The target was the CRISPR-associated protein Cas2 from Pseudomonas: MIRVLLTLDLIKSEDERTKFYAFLSEKGWKKTKDVDTVWTITFPELNDGIASSRKEAKVKIRDIFYEAAKKLKLKEISYIAQIGNQEFISRVIEKRNGEYGCFARELYPSKV

The starting antibody Fv, numbered sequentially along each chain: VH: EVTLKESGPALVKPTQTLTLTCTFSGFLLNSYLIAVGWIRQPPGKALEWLANIFFDDEKLYNPSLKNRLTISKDTSKNQVVLTMTNMDPVDTATYYCARMDVGREIVWGQGTMVTVSS VL: DIQMTQSPSSLSASVGDRVTITCLASEDIVDMLAWYQQKPGKAPKLLIYAASLLGSGVPSRFSGSGSGTDYTLTISSLQPEDFATYYCQQQQYPRLTFGGGTKVEIK

Computed backbone of the complex, before any changes:
């Protein structure tokens, strides 16, 4: 079983946020009570000790947010996730050259 | 089991329009993550992507061929159709229908050889 | 579009050799890379997906590595059935792009 803790941020629109939250809930994601923007999901069929399961969990998360962005025509979905016992990841779903993709971001600020 | 089967003419004359039909089974085109599309390969040459169509009718085309390509679907028949205008002998290739899961593997049809000659 | 630059375009090798094929993407594709094997007259067959994961039924002598823009397919001990053409393909965007291919021939 792989457990996921994720925080996310949308650029704009309360109406888009409501639809996005409904979409995530339908896909089995759970929003935490007291900490805003935090969501969890569990993949009981995946095993954190197996490399292919760890990569599949990353792909499943990307798939859900890619689908949401495309269906709801969202400008940007940013997320930071802890997936089982893996390193933290930081990703953005956004359009580049007219197509949605999933891109890495720096997790921590650079020196200014 | 997922299958995709290409159908259309094996021989086309220069300047004619090629129409290829892909009939697929074992899945429905009902997800924003899935496209059905076309990839070609001239004899002895590299793979070249042509076009994709999603269930919401979003269409993507190879920019170098965009003016010659049209892709459409009939979801009631599990079919995707490619039309390519103004065929030329350099367009001689094996044409593959494929299911394309975004960020995942391509599932290939068997391919159909199309020869363009006078 | 993401350009995929594959090298070498061809190589000659003997059975038992270690073979390395390189694929460079024009931008970071976040491990979203597949490797395909193709034999004459056949559709491409998946070897590696997500940069490093073996496709179903693929022998363990095949391995994928790399990150960011630089990716590598390795065949640790070349077998007679591995003489084929190999393609990389980015999985980041639905506008598919492939490497130019690497033909692996008998020396």
């Amino acid at each position: 079983m792989i457990r996921v803790l994720l925080t996310l941020d949308l650029i704009k629109s309360e109406d888009e946020r409501t639809k996005f939250y409904a979409f995530l809930s339908e896909k089995g994601w759970k929003k935490t009570k007291d900490v805003d923007t935090v969501w969890t999901i569990t993949f009981p069929e995946l095993n954190d000790g197996i490399a292919s399961s760890r990569k599949e969990a990353k792909v499943k998360i990307r798939d859900i947010f890619y689908e949401a962005a495309k269906k709801l025509k969202l400008k940007e979905i940013s997320y930071i996730a802890q997936i089982g016992n893996q390193e933290f990841i930081s990703r953005v779903i956004e359009k580049r050259n007219g197509e949605y993709g999933c891109f890495a971001r720096e997790l921590y600020p650079s020196k200014v | 089991e997922v299958t995709l089967k290409e159908s259309g003419p094996a021989l086309v004359k220069p300047t004619q329009t090629l129409t290829l039909t892909c009939t697929f089974s074992g899945f429905l085109l009902n997800s924003y993550l899935i496209a059905v599309g076309w990839i070609r390969q001239p004899p002895g040459k590299a793979l070249e992507w042509l076009a994709n169509i999603f269930f919401d009718d979003e269409k993507l085309y190879n920019p170098s061929l965009k003016n010659r390509l049209t892709i459409s679907k009939d979801t009631s028949k599990n079919q995707v159709v490619l039309t390519m205008t103004n065929m030329d002998p350099v367009d001689t290739a094996t044409y593959y229908c494929a299911r394309m899961d975004v960020g995942r593997e391509i599932v290939w049809g068997q391919g159909t050889m199309v020869t363009v000659s006078s | 579009d993401i350009q995929m630059t594959q090298s070498p375009s061809s190589l000659s090798a003997s059975v038992g050799d270690r073979v390395t094929i390189t694929c460079l993407a024009s931008e970071d594709i976040v491990d979203m890379l597949a490797w395909y094997q193709q034999k004459p007259g056949k559709a491409p067959k998946l070897l590696i997906y997500a940069a490093s994961l073996l496709g179903s039924g693929v022998p363990s002598r095949f391995s994928g590595s790399g990150s960011g823009t630089d990716y590598t397919l390795t065949i640790s001990s070349l077998q007679p059935e591995d003489f084929a053409t190999y393609y990389c393909q980015q999985q980041q965007y639905p506008r598919l792009t492939f490497g130019g291919g690497t033909k692996v021939e008998i020396k």

All structures and changes in binding were computed rather than measured.

The first mutant was heavy-chain V102P. Predicted change in binding: essentially none, so the starting design stayed. Valine had hydrogen-bonded through its backbone to target R62 and rested against target Y66. Proline only grazed target R62 and D63, which suggested that the valine contacts were dispensable.

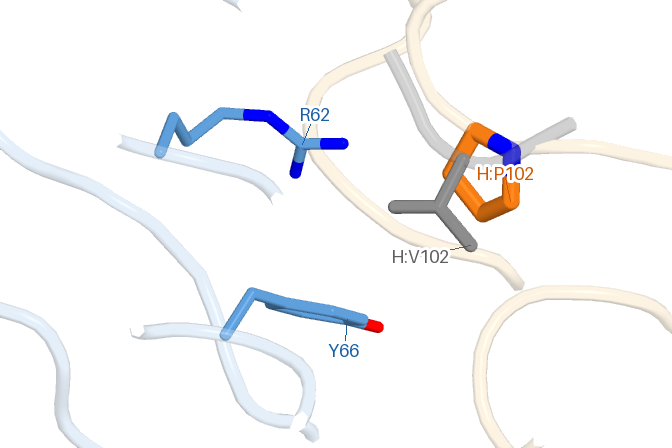
Heavy-chain V102P near target R62 and Y66, with the old side chain gray, the new one orange and target residues blue. The close-ups each come from a single predicted structure, whose polar contacts are dashed; the text follows the consensus of the predictions, so the two can differ.

Next came heavy-chain F54Y. Relative to the best design so far, predicted affinity was neither raised nor lowered, and the swap was dropped. Both rings only brushed target K70. Elsewhere, light-chain R95 lost its salt bridge to target E99 at no evident cost.

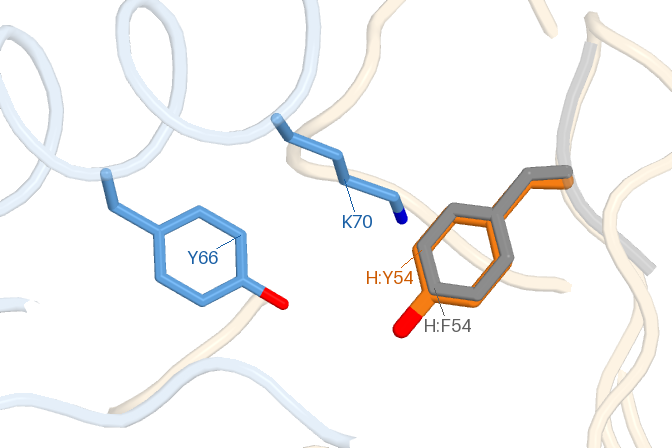
Heavy-chain F54Y beside target Y66 and K70.

The heavy-chain Y32E/E58D mutant was judged equivalent in predicted binding and set aside. Glutamate lay against target E67, K70 and K71 as tyrosine had, though it brought a like charge near E67. The shorter aspartate preserved the salt bridge from heavy-chain position 58 to target K70.

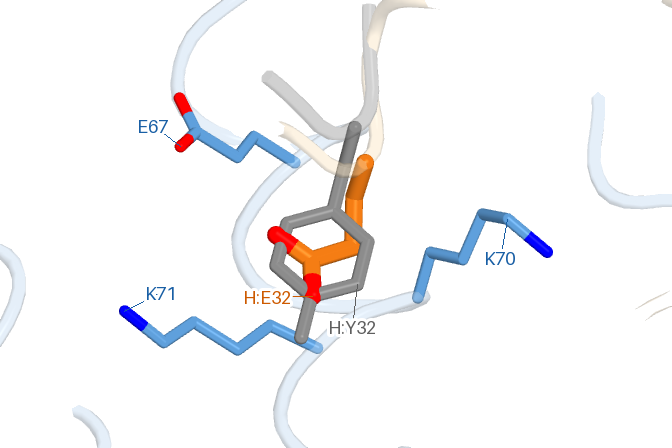
Heavy-chain Y32E with target E67, K70 and K71.

For heavy-chain E58Q with light-chain L53Y, the predicted direction of binding was downward, and neither swap was kept. Glutamine reduced the salt bridge with target K70 to a hydrogen bond. Tyrosine leaned on target A51 and K55, where leucine had met S52 and K55, and light-chain S52 lost its hydrogen bond to that lysine. Either swap could have been responsible.

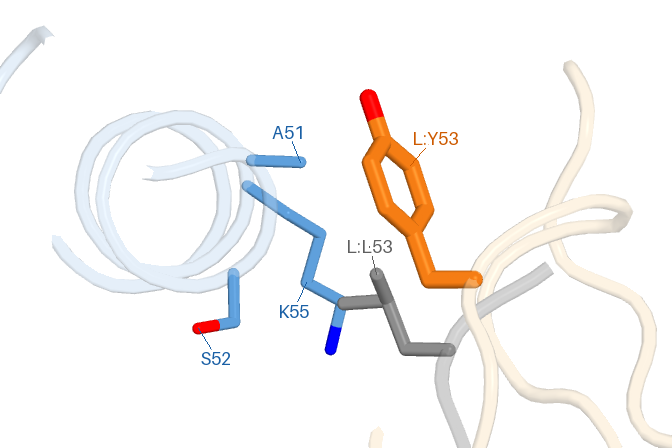
Light-chain L53Y with target A51, S52 and K55.

Light-chain D28N/L53F followed. It lowered predicted affinity and was discarded. Asparagine gave up a marginal contact with target A104. Phenylalanine kept the leucine's contacts and added target E56, but the backbone of light-chain A50 lost its hydrogen bond to target K55. Both aromatic replacements at light-chain position 53 thus coincided with a lost bond to K55, perhaps through crowding, although neither was tested alone.

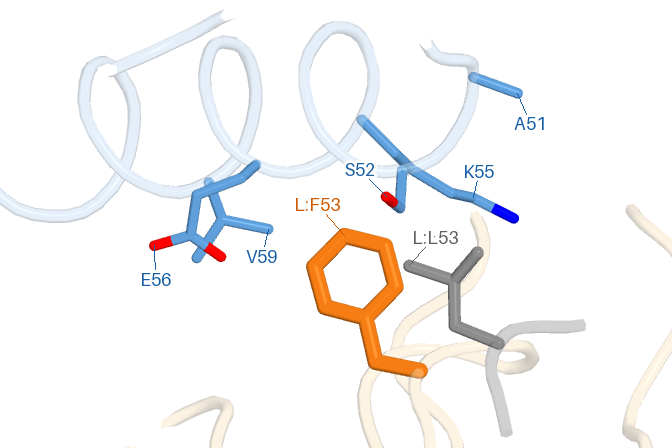
Light-chain L53F among target A51, S52, K55, E56 and V59.

Heavy-chain M100I with light-chain R95T was judged better in predicted binding and became the best design so far. Neither methionine nor isoleucine touched the target consistently. Arginine had held target E99 by a salt bridge and a backbone hydrogen bond; threonine stayed against it with a hydrogen bond, and light-chain Y49 gained one to target E56. A compact residue may have fitted better beside E99, or isoleucine may have steadied its loop, but the effects were not separated.

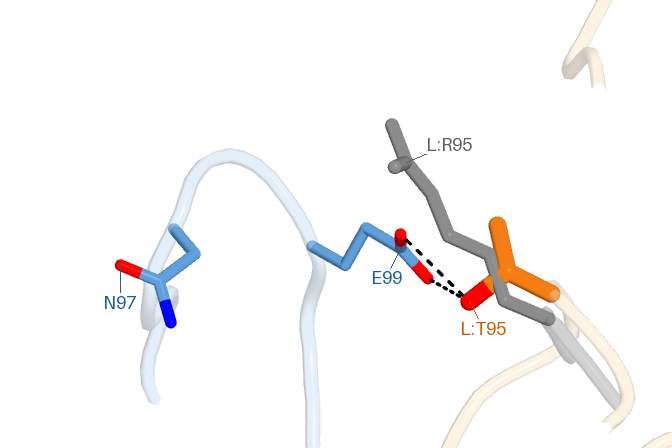
Light-chain R95T near target N97 and E99.

Light-chain D31N sent predicted binding sharply downward and was rejected. Aspartate had lain against target K55 in a salt bridge, whereas asparagine made no lasting contact. Hydrogen bonds from light-chain A50 to target K55 and from light-chain Y49 to target E56 also disappeared. Since the two side chains are nearly the same size, the negative charge was probably what secured this region.

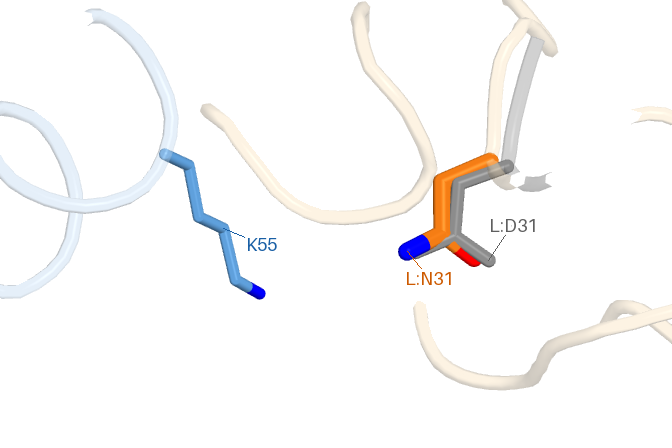
Light-chain D31N beside target K55.

With light-chain Y93V, modelled affinity neither rose nor fell, and tyrosine stayed. Valine kept the contact with target E99 but no longer reached target F103. Small gains, including a backbone hydrogen bond from light-chain T95 to target E99, may have offset the loss.

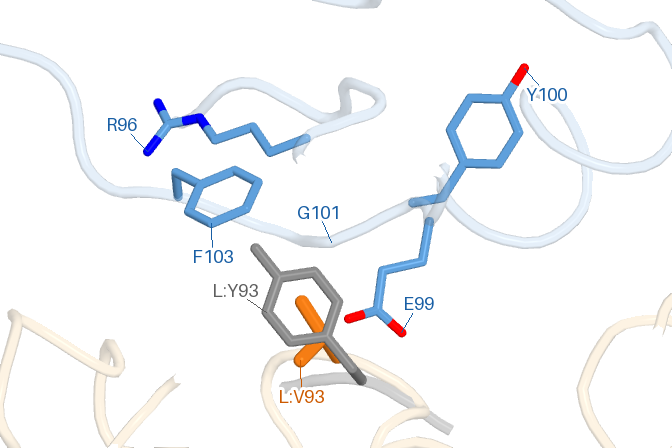
Light-chain Y93V with target R96, E99, Y100, G101 and F103.

Compared with the best design so far, the light-chain M32Q mutant was predicted to bind better, and it was carried forward. Methionine had rested on target R62, while glutamine hydrogen-bonded to the backbone of target C102, in a strand. An amide of similar length probably suited this spot because it could satisfy a polar backbone group.

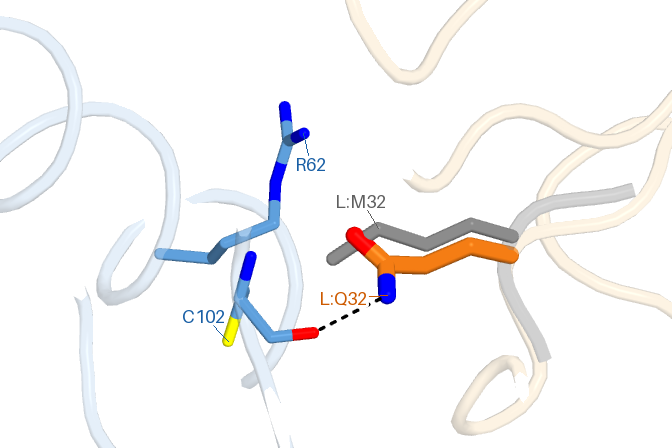
Light-chain M32Q with target R62 and C102.

Light-chain E27R moved predicted binding in neither direction and was not kept. Glutamate had only skimmed target F103, and arginine found no steady partner. The position seemed too peripheral for a charge reversal to matter.

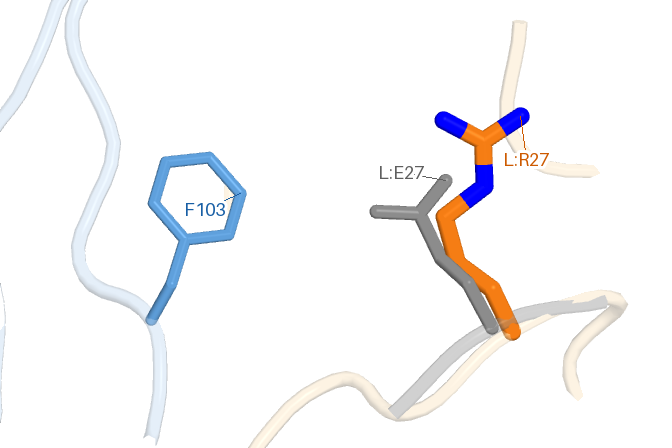
Light-chain E27R near target F103.

Then came heavy-chain G103E, which left expected affinity level and was dropped. Glycine had scarcely met target R62; glutamate formed a salt bridge with it and lay against target V59. However, it also sat near the like charge of target D63, and heavy-chain V102 lost its backbone hydrogen bond to R62, so gains and losses plausibly cancelled.

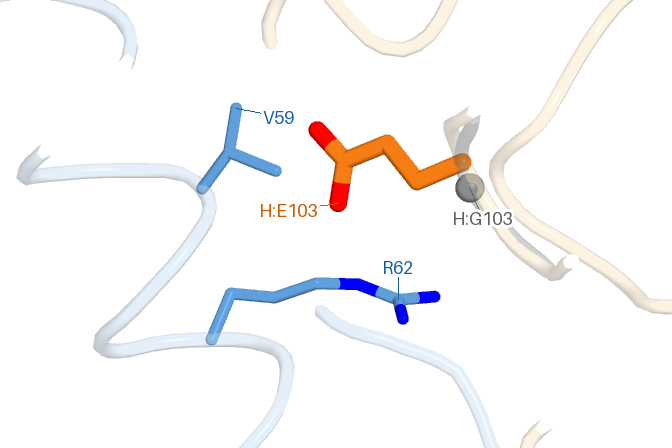
Heavy-chain G103E with target V59 and R62.

Heavy-chain V102P, tried again on the best design so far, was judged equivalent in predicted binding, and valine remained. Proline once more gave up the backbone bond to target R62 and most of the contact with target Y66. Heavy-chain D56 gained a salt bridge to target K73, while like charges drew together elsewhere.

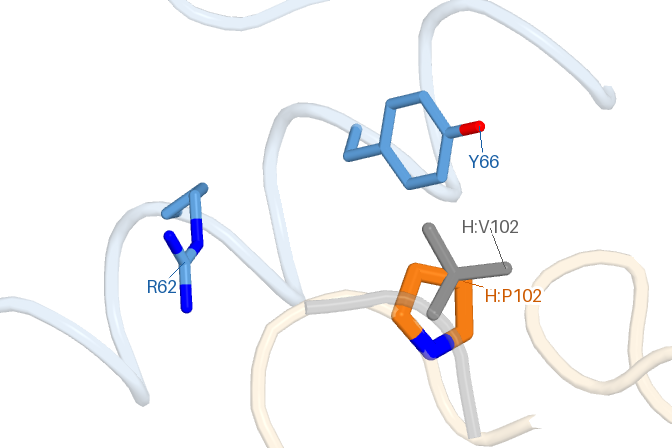
Heavy-chain V102P beside target R62 and Y66.

For heavy-chain L33N, the predicted shift in binding was negligible, and leucine was retained. It had nestled against target D63, Y66 and E67 along a helix. Asparagine instead hydrogen-bonded to the backbone of D63, apparently an even trade.

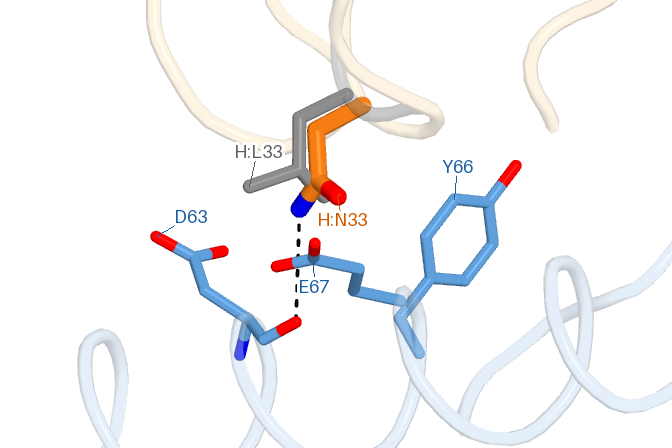
Heavy-chain L33N with target D63, Y66 and E67.

Heavy-chain L60G neither raised nor lowered computed affinity and was left out. Leucine had made only glancing contact with target E99 in this design, so removing the side chain probably sacrificed little.

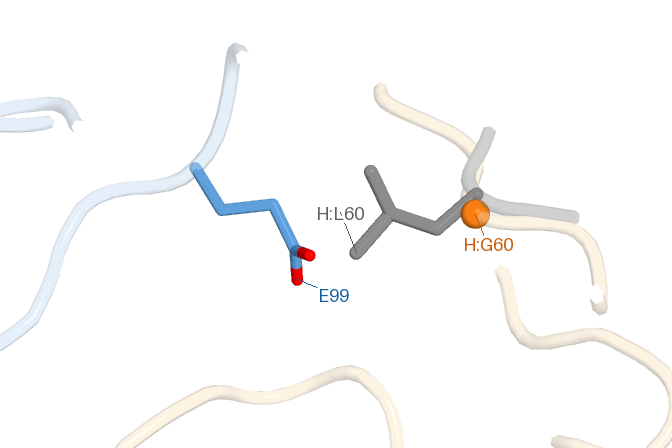
Heavy-chain L60G near target E99.

The light-chain T95P mutant was judged better in predicted binding and became the best design so far. Threonine had pressed against target E99, whereas proline merely brushed target N97, so its own contacts did not explain the gain. Elsewhere, heavy-chain L60 settled against target G98, light-chain Q32 met target R62, and the backbone bond to R62 passed from heavy-chain V102 to G103. Proline may have held its loop in a shape that helped the surrounding residues fit.

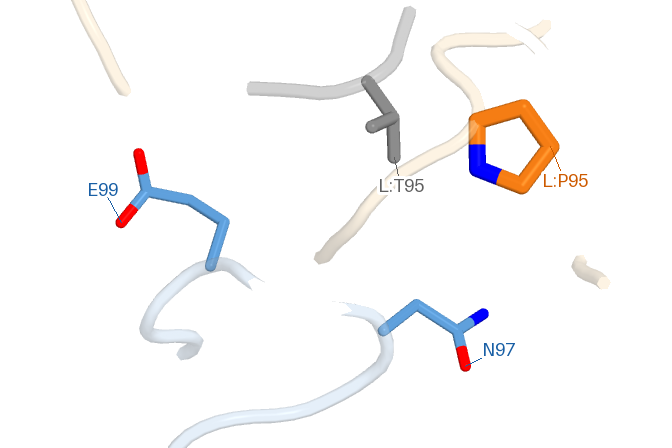
Light-chain T95P with target N97 and E99.

For heavy-chain R104G with light-chain Y49F, the predicted direction of binding was steeply downward, and both were discarded. Arginine had formed salt bridges with target E56 and D63 and lain across target V59, all of which glycine lost. Phenylalanine lost only a faint contact with target E56. The arginine was the likelier cause, though no mutant isolated it.

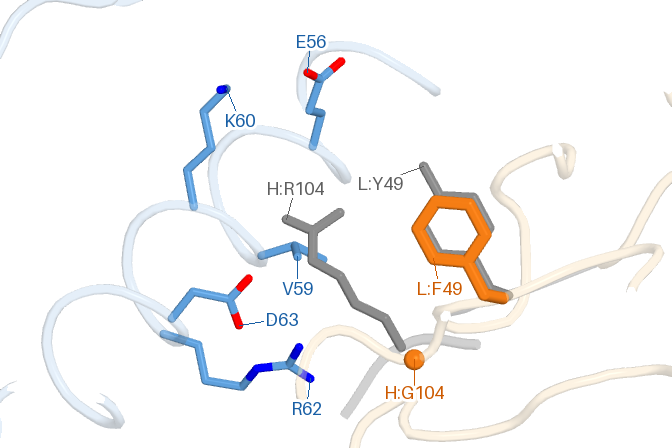
Heavy-chain R104G and light-chain Y49F with target E56, V59, K60, R62 and D63.

Heavy-chain F54Q/G103S left predicted affinity about where it was and was not adopted. Glutamine replaced ring contact with a hydrogen bond to target K70, and serine lost glycine's backbone bond to target R62. Heavy-chain R104 gained hydrogen bonds to target Y66 and the backbone of target Y100, possibly compensating as heavy-chain Y32 and L33 loosened against the helix.

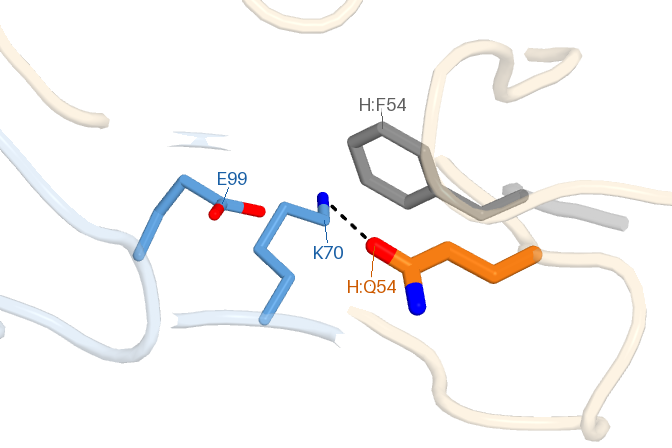
Heavy-chain F54Q with target K70 and E99.

The best design overall carried heavy-chain M100I and light-chain M32Q/R95P, and was predicted to bind far better than the start: VH: EVTLKESGPALVKPTQTLTLTCTFSGFLLNSYLIAVGWIRQPPGKALEWLANIFFDDEKLYNPSLKNRLTISKDTSKNQVVLTMTNMDPVDTATYYCARIDVGREIVWGQGTMVTVSS VL: DIQMTQSPSSLSASVGDRVTITCLASEDIVDQLAWYQQKPGKAPKLLIYAASLLGSGVPSRFSGSGSGTDYTLTISSLQPEDFATYYCQQQQYPPLTFGGGTKVEIK

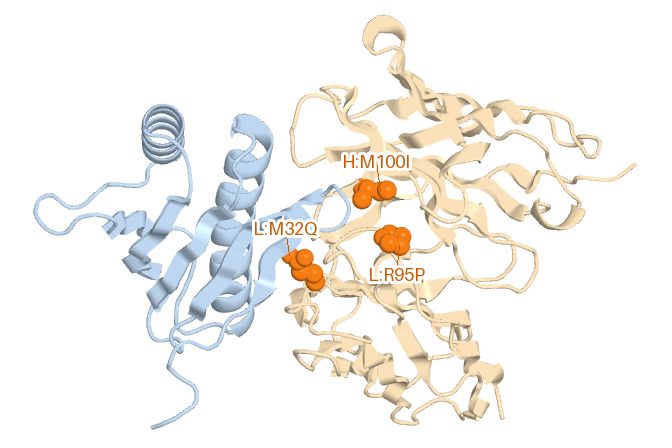
The final complex, with the target pale blue, the binder pale orange and side chains that differ from the start as orange spheres.

Above all, the predictions favored complementary charges against the target's helical face: an acid at light-chain position 31 for target K55, and probably arginine at heavy-chain position 104 for target E56 and D63. They also favored glutamine at light-chain position 32, which in the final model hydrogen-bonded to target R62 and Y66, and proline at light-chain position 95, where a salt bridge to target E99 appeared unnecessary. Heavy-chain I100 was carried along without a separate test.

Heavy-chain Y32, L33, F54 and V102 covered the helix around target Y66 and K70, and light-chain Y93 lay on target F103, yet each tolerated the replacements tried. Light-chain V30 and Q92 also met F103 but were never varied. Adding a salt bridge to target R62 from heavy-chain position 103 brought no predicted benefit. The predictions argued against neutralizing light-chain D31 and, less conclusively, against removing heavy-chain R104 or replacing light-chain L53 with an aromatic residue beside the hydrogen bonds to target K55.